# Reading the interface of a minibinder for a MerR family regulator

The target is a MerR family transcriptional regulator from Clostridium, possibly a single domain of it. Its site is a mostly helical surface that mixes tyrosines and leucines with polar and charged side chains.

Target sequence: MKTIYSIDDISKMTMLSTRTIRNYIKLGLLNGSKTNGYWQFTSDDISKFMNNDYVTQSLNTKRNSLIYDYILNDCKSINSVCSIYDYPVENNVEAKSLYNKILKKINSNEYNNLKFSYNYSNNMVRIILIGDPNEINELIMC

Starting design, a 91-residue minibinder: SDYEGFMKRLVESSPERAAELLKEYVEEGLLSPYIAWLLVQIVRLLREGREEEALRIARAAYFAFDDNEVAQEILEYLVDLLEERERRRRQ

Modelled complex:
Amino acid sequence: MKTIYSIDDISKMTMLSTRTIRNYIKLGLLNGSKTNGYWQFTSDDISKFMNNDYVTQSLNTKRNSLIYDYILNDCKSINSVCSIYDYPVENNVEAKSLYNKILKKINSNEYNNLKFSYNYSNNMVRIILIGDPNEINELIMC
Amino acid sequence: SDYEGFMKRLVESSPERAAELLKEYVEEGLLSPYIAWLLVQIVRLLREGREEEALRIARAAYFAFDDNEVAQEILEYLVDLLEERERRRRQ
């Protein structure tokens, strides 16, 4: 069980680049502590970060670009899908459980050109998956 | 630098002209269609005098598209410009 998270951990959890994570740190939107040259973050630090209005708006902007650009891309692979899954949830704990289940699978496997986006608001989790239909079906089925 | 003159033209353009200016960047793969659309929306807000709203969108986009250097340069210019204008209004 992880109590301290690195920049790489947050990058995997959010699907944001490490450059983006470092920019958020520079601007004070993600706070933590630096020990022996390495950034460390608690679960509370990450929660505050994920609830920040700028972060929320930025994640929504990135999400919209995934869908819009998929629709407008005329040169798709032979077999691809853009899928949106909406899951009603009762609270943040349920939302985190769903997110962690999917993220663990993504990080444990080498999916080909998979794009992933997660959003939690208004008792709803929205997950966007773009890529190979077989890989996405495998990822979602558990 | 190379983008400053272009970005001045972009900011001063109508939304329709901004779309024309950005078309080449999209065709060359330097900007995605969504990023170009969003920049046109920022220009539209500027023409409508809605600069606070434009700034919020530009800031969010700057962090959203950190993997696109062309978008980063345009959005940084827009953010810097709009923050300067905001400071002048509050003084």

All structures here are predicted, and every change in binding is a computer model's assessment of those structures, with nothing measured. Each trial makes replacements in the current lead, the best binder design so far.

## Helices 3 and 4 and their adjoining loops

What happens with alanine in place of Pro33 and isoleucine in place of both Phe63 and Phe65?

The design ranks far worse than the start. Originally, Pro33 in helix 3 rests on target Leu72, Phe63 in helix 4 on target Tyr24 and Leu27, and loop residue Phe65 on target Thr61, Lys62 and Ser65. The variant has no reliable placement, and no single replacement can be blamed.

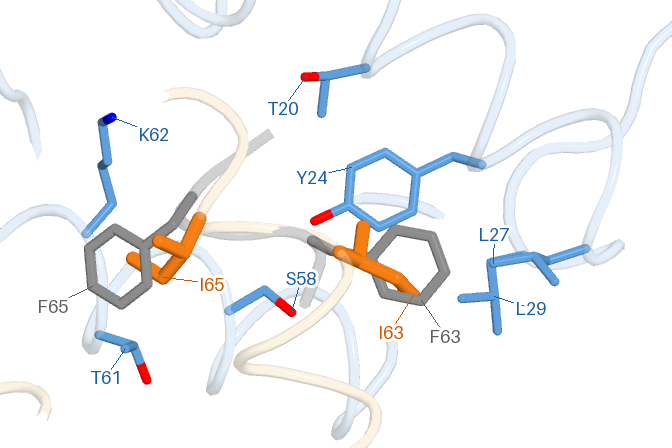
Isoleucine in place of Phe63 and Phe65, with old side chains gray, new ones orange, and target residues including Tyr24, Leu27 and Lys62 blue. Each close-up shows one of several predicted models, with close polar atoms joined by dashes; the description keeps to bonds found in a majority of the models.

How does arginine in place of Phe63 fare?

It scores below the start. The ring that lies against target Tyr24 and Leu27 gives way to a flexible, charged chain, probably a poor match for that hydrophobic patch. Where the arginine would settle is uncertain.

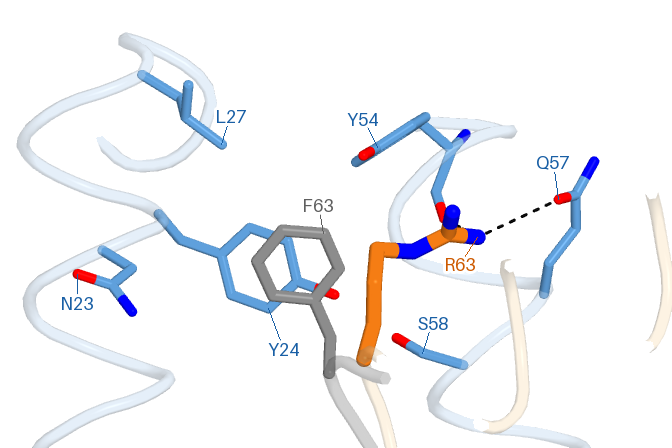
Arginine in place of Phe63, near target Tyr24, Leu27 and Tyr54.

What follows from tryptophan in place of both Tyr34 and Phe65, with isoleucine in place of Ala61?

This is expected to be a much weaker binder. Tyr34 in helix 3 fits against target Asn64, Ser65 and Tyr68, with a backbone hydrogen bond to target Asp69, while Ala61 grazes target Thr61. All three replacements add bulk, so crowding is plausible, though no dependable complex shows it.

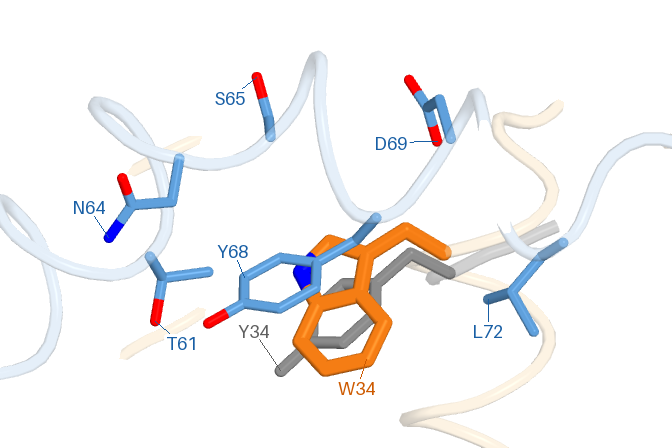
Tryptophan in place of Tyr34, near target Asn64, Tyr68 and Asp69.

What about tyrosine in place of Arg56, isoleucine in place of Ala60 and arginine in place of Phe65?

The combination is far inferior by the score. In helix 4, Arg56 only brushes target Gln57, but Ala60 sits closely against target Gln57 and Ser58. A branched side chain may not fit there, although the variant's position is unresolved and the other replacements could contribute.

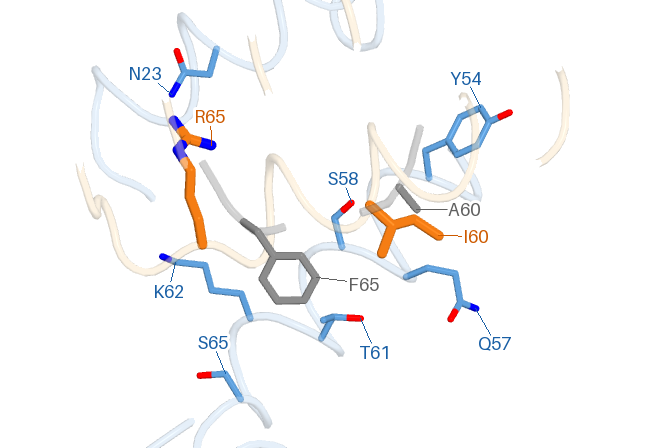
Isoleucine in place of Ala60 and arginine in place of Phe65, near target Gln57, Ser58 and Lys62.

What does alanine in place of Asp66 do?

It is computed to be highly unfavorable. From the loop after helix 4, Asp66 hydrogen-bonds to target Ser17 and Thr20. A methyl group cannot accept such bonds, and the binder is no longer placed with confidence, suggesting that the carboxylate is an anchor.

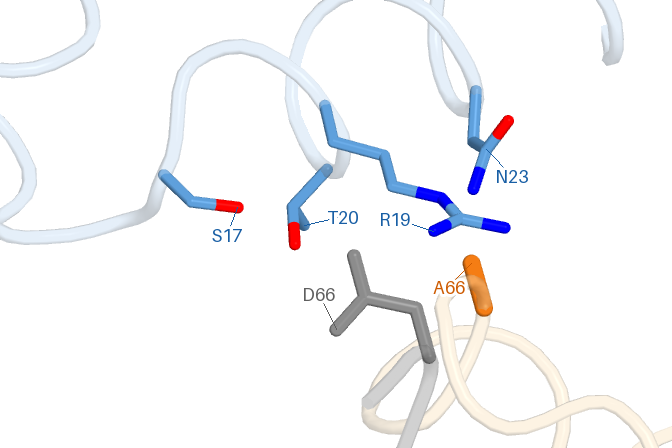
Alanine in place of Asp66, near target Ser17, Arg19 and Thr20.

Where does glutamate in place of Ala60 rank?

It ranks far worse than the start, with no clear docking arrangement. Ala60 lies close enough for a backbone hydrogen bond with target Ser58. Such a tight approach probably leaves little room for a long side chain whose charge needs water.

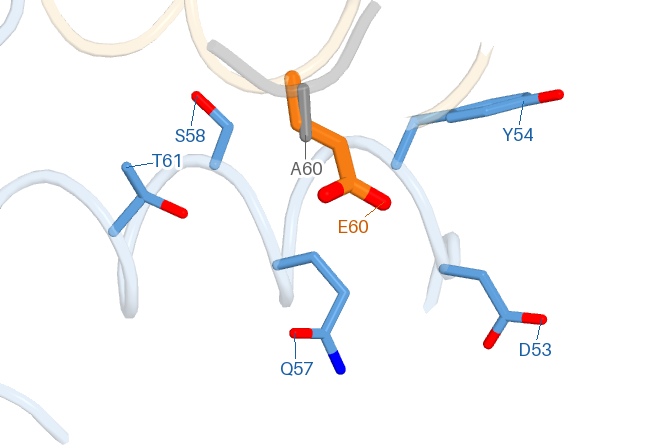
Glutamate in place of Ala60, near target Tyr54, Gln57 and Ser58.

## The start of helix 3

What comes of leucine in place of Ser32, threonine in place of Tyr34 and isoleucine in place of Trp37?

The design scores far below the start. Ser32, just before the helix, hydrogen-bonds to target Asp69, whereas Trp37 has no consistent partner on the target. Losing the serine hydroxyl or the tyrosine ring could explain the drop, but the new contacts cannot be established.

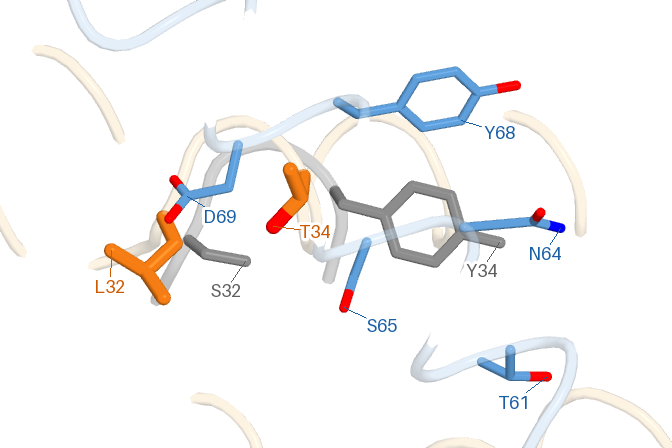
Threonine in place of Tyr34 and leucine in place of Ser32, near target Tyr68 and Asp69.

How does aspartate in place of Ser32 compare?

A much weaker binder is expected, and no trustworthy complex emerges. Serine can donate a hydrogen bond to target Asp69. Aspartate normally cannot, and it would presumably set two negative charges side by side.

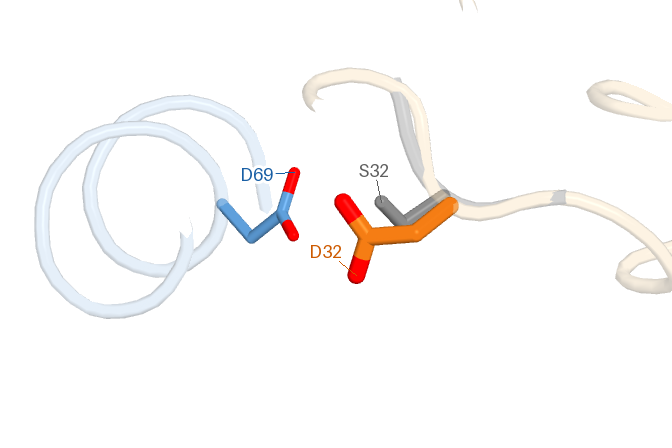
Aspartate in place of Ser32, overlaid on the earlier design's pose beside target Asp69.

What is the effect of asparagine in place of Tyr34?

By the score it is far inferior, so the start remains the current lead. Asparagine offers hydrogen bonds but lacks the broad ring that covers target Asn64, Ser65 and Tyr68. That surface seems important, although the variant's own geometry is uncertain.

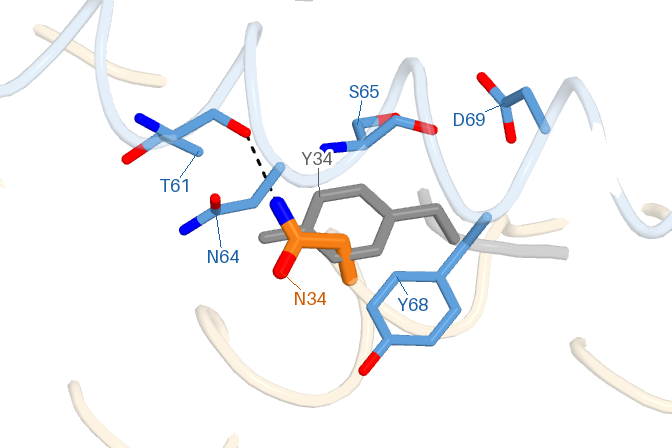
Asparagine in place of Tyr34, near target Asn64, Ser65 and Tyr68.

## Along the target surface from Tyr54 to Asp69

What happens with methionine in place of Phe65?

The design ranks better and becomes the current lead. Phenylalanine leans on target Thr61, Lys62 and Ser65, whereas methionine merely skims target Ser65, so its own contacts do not explain the gain.

Nearby, binder Asp66 takes over from binder Asp67 in the salt bridge to target Lys62, and its hydrogen bond to target Ser17 shifts to that residue's backbone. Binder Tyr34 gains a hydrogen bond to target Asn64. A flexible, unbranched, uncharged side chain may let these neighbors settle more comfortably.

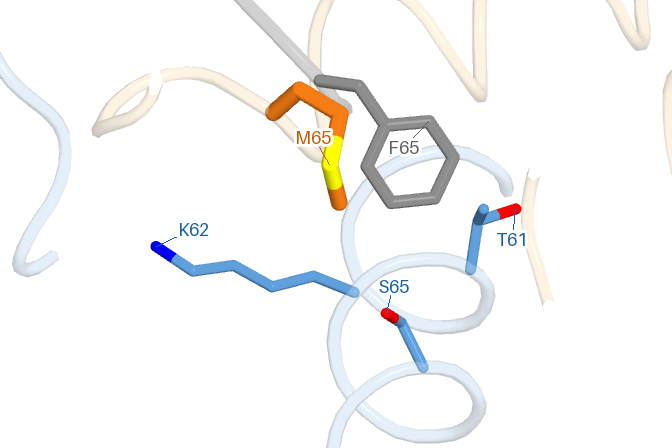
Methionine in place of Phe65, near target Thr61, Lys62 and Ser65.

How does glutamine in place of Arg56 fare?

It scores about level with the current lead and is not kept. Arginine now rests on target Tyr54, while glutamine contacts and hydrogen-bonds to target Gln57. The trade appears even.

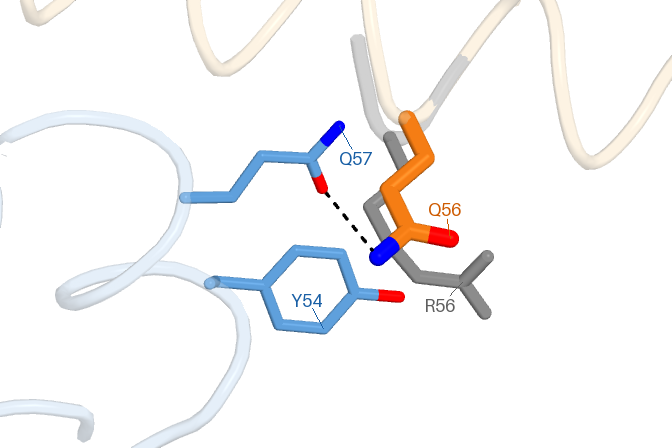
Glutamine in place of Arg56, near target Tyr54 and Gln57.

What about alanine in place of Ser32, with valine in place of both Ile35 and Ile57?

Together they are computed to be very unfavorable, and the binder's placement becomes doubtful. Alanine lacks the hydroxyl that bonds to target Asp69. The isoleucines hardly reach target Thr61 and Gln57, respectively, but shortening them might also loosen the binder's own packing.

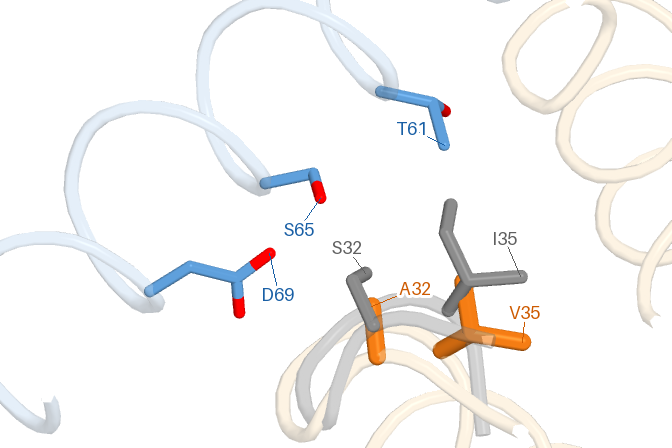
Alanine in place of Ser32 and valine in place of Ile35, near target Thr61, Ser65 and Asp69.

What follows from glutamine in place of both Ser1 and Arg56, with phenylalanine in place of Met65?

The design ranks worse than the current lead. Position 1 makes no lasting target contact, and Gln56 again bonds to target Gln57. Phe65 returns to target Thr61 and Ser65, while the bonds that binder Tyr34 and Asp66 gained alongside methionine disappear. Since Gln56 alone is neutral, the phenylalanine is the likeliest cause.

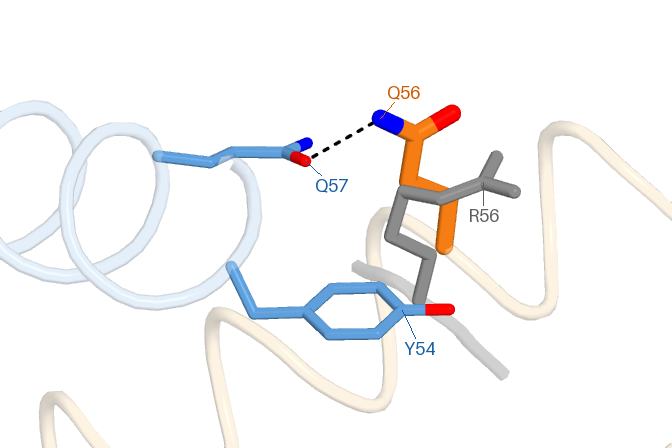
Glutamine in place of Arg56, beside target Tyr54 and Gln57.

## Helix 4 and its surroundings

What comes of glutamate in place of Arg9, aspartate in place of Arg59 and tyrosine in place of Phe63?

This is expected to be a much stronger binder, and it becomes the current lead, retaining Met65. Position 9, in helix 1, has no steady target contact before or after. Arg59 only grazes target Tyr54 in the previous lead, whereas Asp59 lies against it and forms a hydrogen bond. Tyr63 keeps the ring contacts with target Thr20 and Tyr24, exchanges target Leu27 for Tyr54, and adds a backbone hydrogen bond with target Thr20.

Meanwhile, binder Asp66 switches its salt bridge from target Lys62 to Arg19. A short acceptor and a more polar ring may suit this hydroxyl-rich patch, but the three replacements cannot be credited separately.

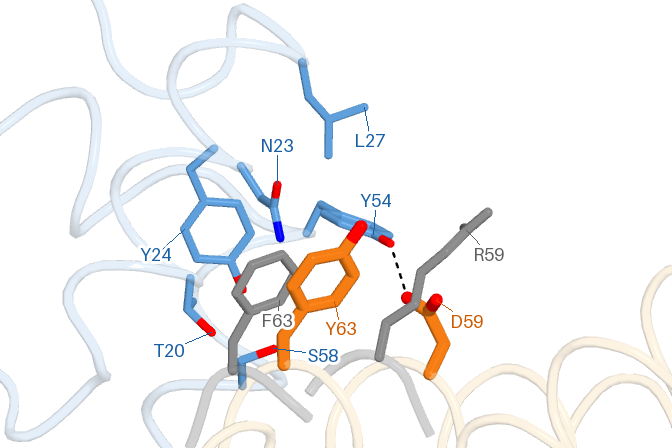
Tyrosine in place of Phe63 and aspartate in place of Arg59, near target Thr20, Tyr24 and Tyr54.

How do glutamate in place of Leu38, leucine in place of Ala60 and asparagine in place of Ala61 fare?

They score far below the current lead and yield no convincing complex. Leu38 and Ala61 have only marginal contact with target Thr61, while Ala60 nestles against target Gln57. The result fits a shortage of space at position 60 without isolating it.

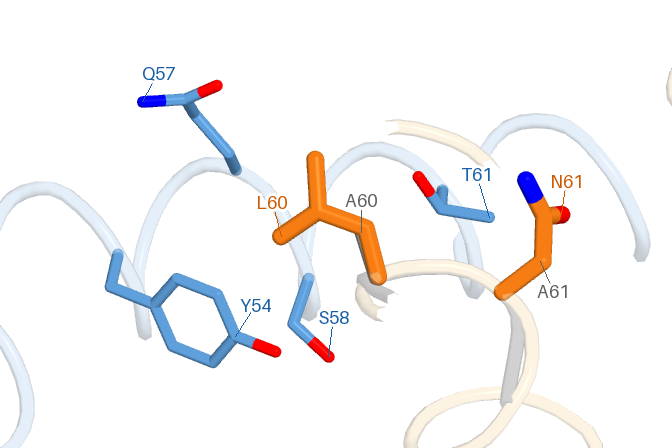
Leucine in place of Ala60 and asparagine in place of Ala61, near target Gln57, Ser58 and Thr61.

What happens with valine in place of Tyr34, lysine in place of Arg56 and aspartate in place of Tyr63?

The design is far inferior by the score. Arg56 scarcely meets target Gln57, but both tyrosines lie broadly against the target. Losing their rings is the more plausible explanation, though the new interface cannot be reliably modelled.

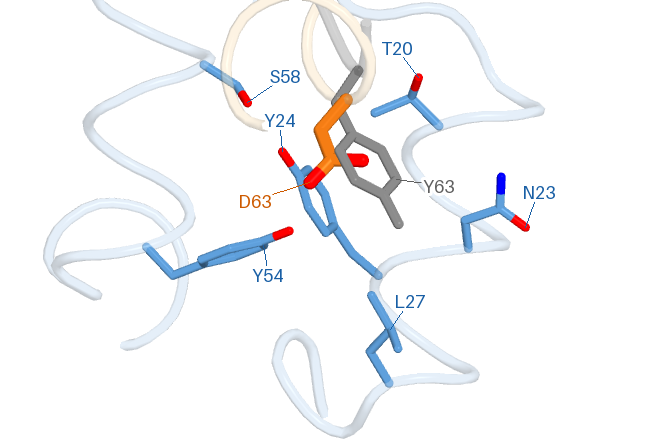
Aspartate in place of Tyr63, overlaid on the earlier design's pose near target Thr20, Tyr24 and Tyr54.

## The acidic loop and the wider interface

What does glutamate in place of Asp67 do?

The ranking is essentially unchanged, and aspartate stays. Both loop side chains rest against target Ser17 and carry the same charge, so the extra length seems to matter little.

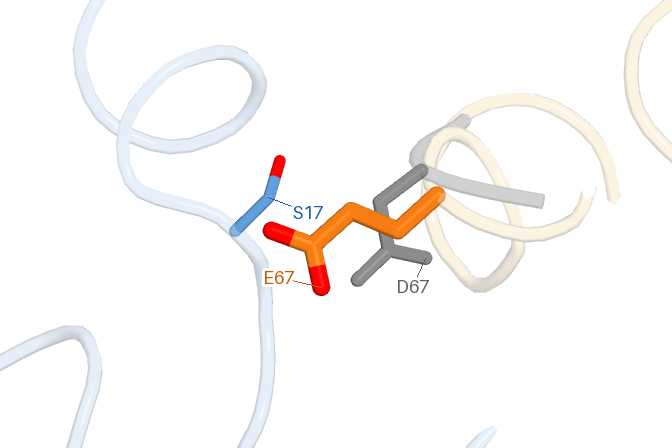
Glutamate in place of Asp67, near target Ser17.

Where does phenylalanine in place of Tyr62 rank?

It roughly ties with the current lead and is not adopted. Neither ring at this helix 4 position holds a steady target contact, which probably makes the hydroxyl dispensable.

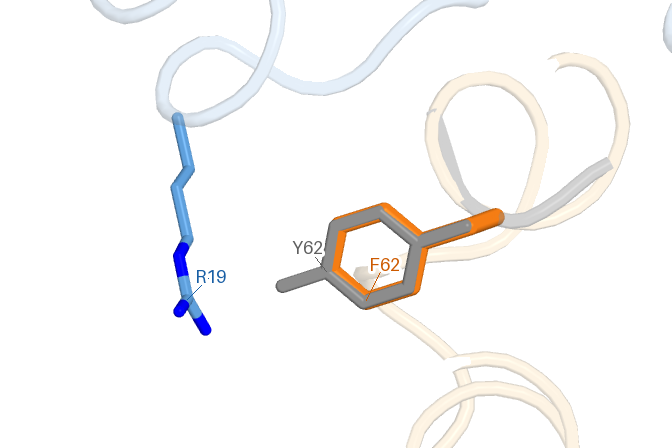
Phenylalanine in place of Tyr62, shown with target Arg19.

What follows from isoleucine in place of Tyr34, arginine in place of Asp59 and serine in place of Asp66?

The design ranks far worse, with no credible bound arrangement. It gives up the ring against target Tyr68, the aspartate bonded to target Tyr54 and the charge paired with target Arg19. Each loss could contribute.

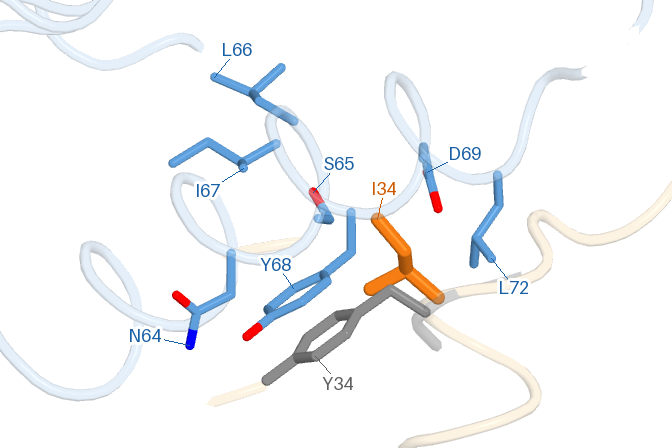
Isoleucine in place of Tyr34, overlaid on the earlier design's pose near target Asn64, Tyr68 and Asp69.

## The whole interface

The best design ranks far better than the start. It carries glutamate in place of Arg9, aspartate in place of Arg59, tyrosine in place of Phe63 and methionine in place of Phe65.

Final sequence: SDYEGFMKELVESSPERAAELLKEYVEEGLLSPYIAWLLVQIVRLLREGREEEALRIADAAYYAMDDNEVAQEILEYLVDLLEERERRRRQ

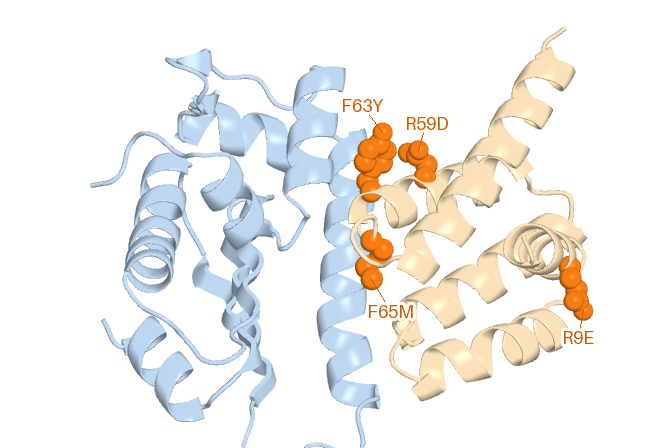
The final complex, with the target pale blue, the binder pale orange and side chains that differ from the start as orange spheres.

Around helix 3, the predictions favor serine at binder position 32 to hydrogen-bond with target Asp69, and tyrosine at 34 to cover target Asn64, Ser65 and Tyr68. Between them, Pro33 contacts target Leu72, though it is never tested alone.

In helix 4, they favor a small alanine at 60 beside target Gln57 and Ser58, and an aromatic ring at 63 against target Tyr24. The top-ranked combination has Tyr63 and Asp59 both meeting target Tyr54. In the following loop, they favor methionine over phenylalanine at 65, and aspartate at 66 to engage target Ser17, Arg19 and Thr20.

Binder positions 56, 62 and 67 tolerate the single replacements tried. The changes to avoid, according to the predictions, are a negative charge at 32, loss of the ring at 34 or 63, extra bulk at 60 and removal of the carboxylate at 66.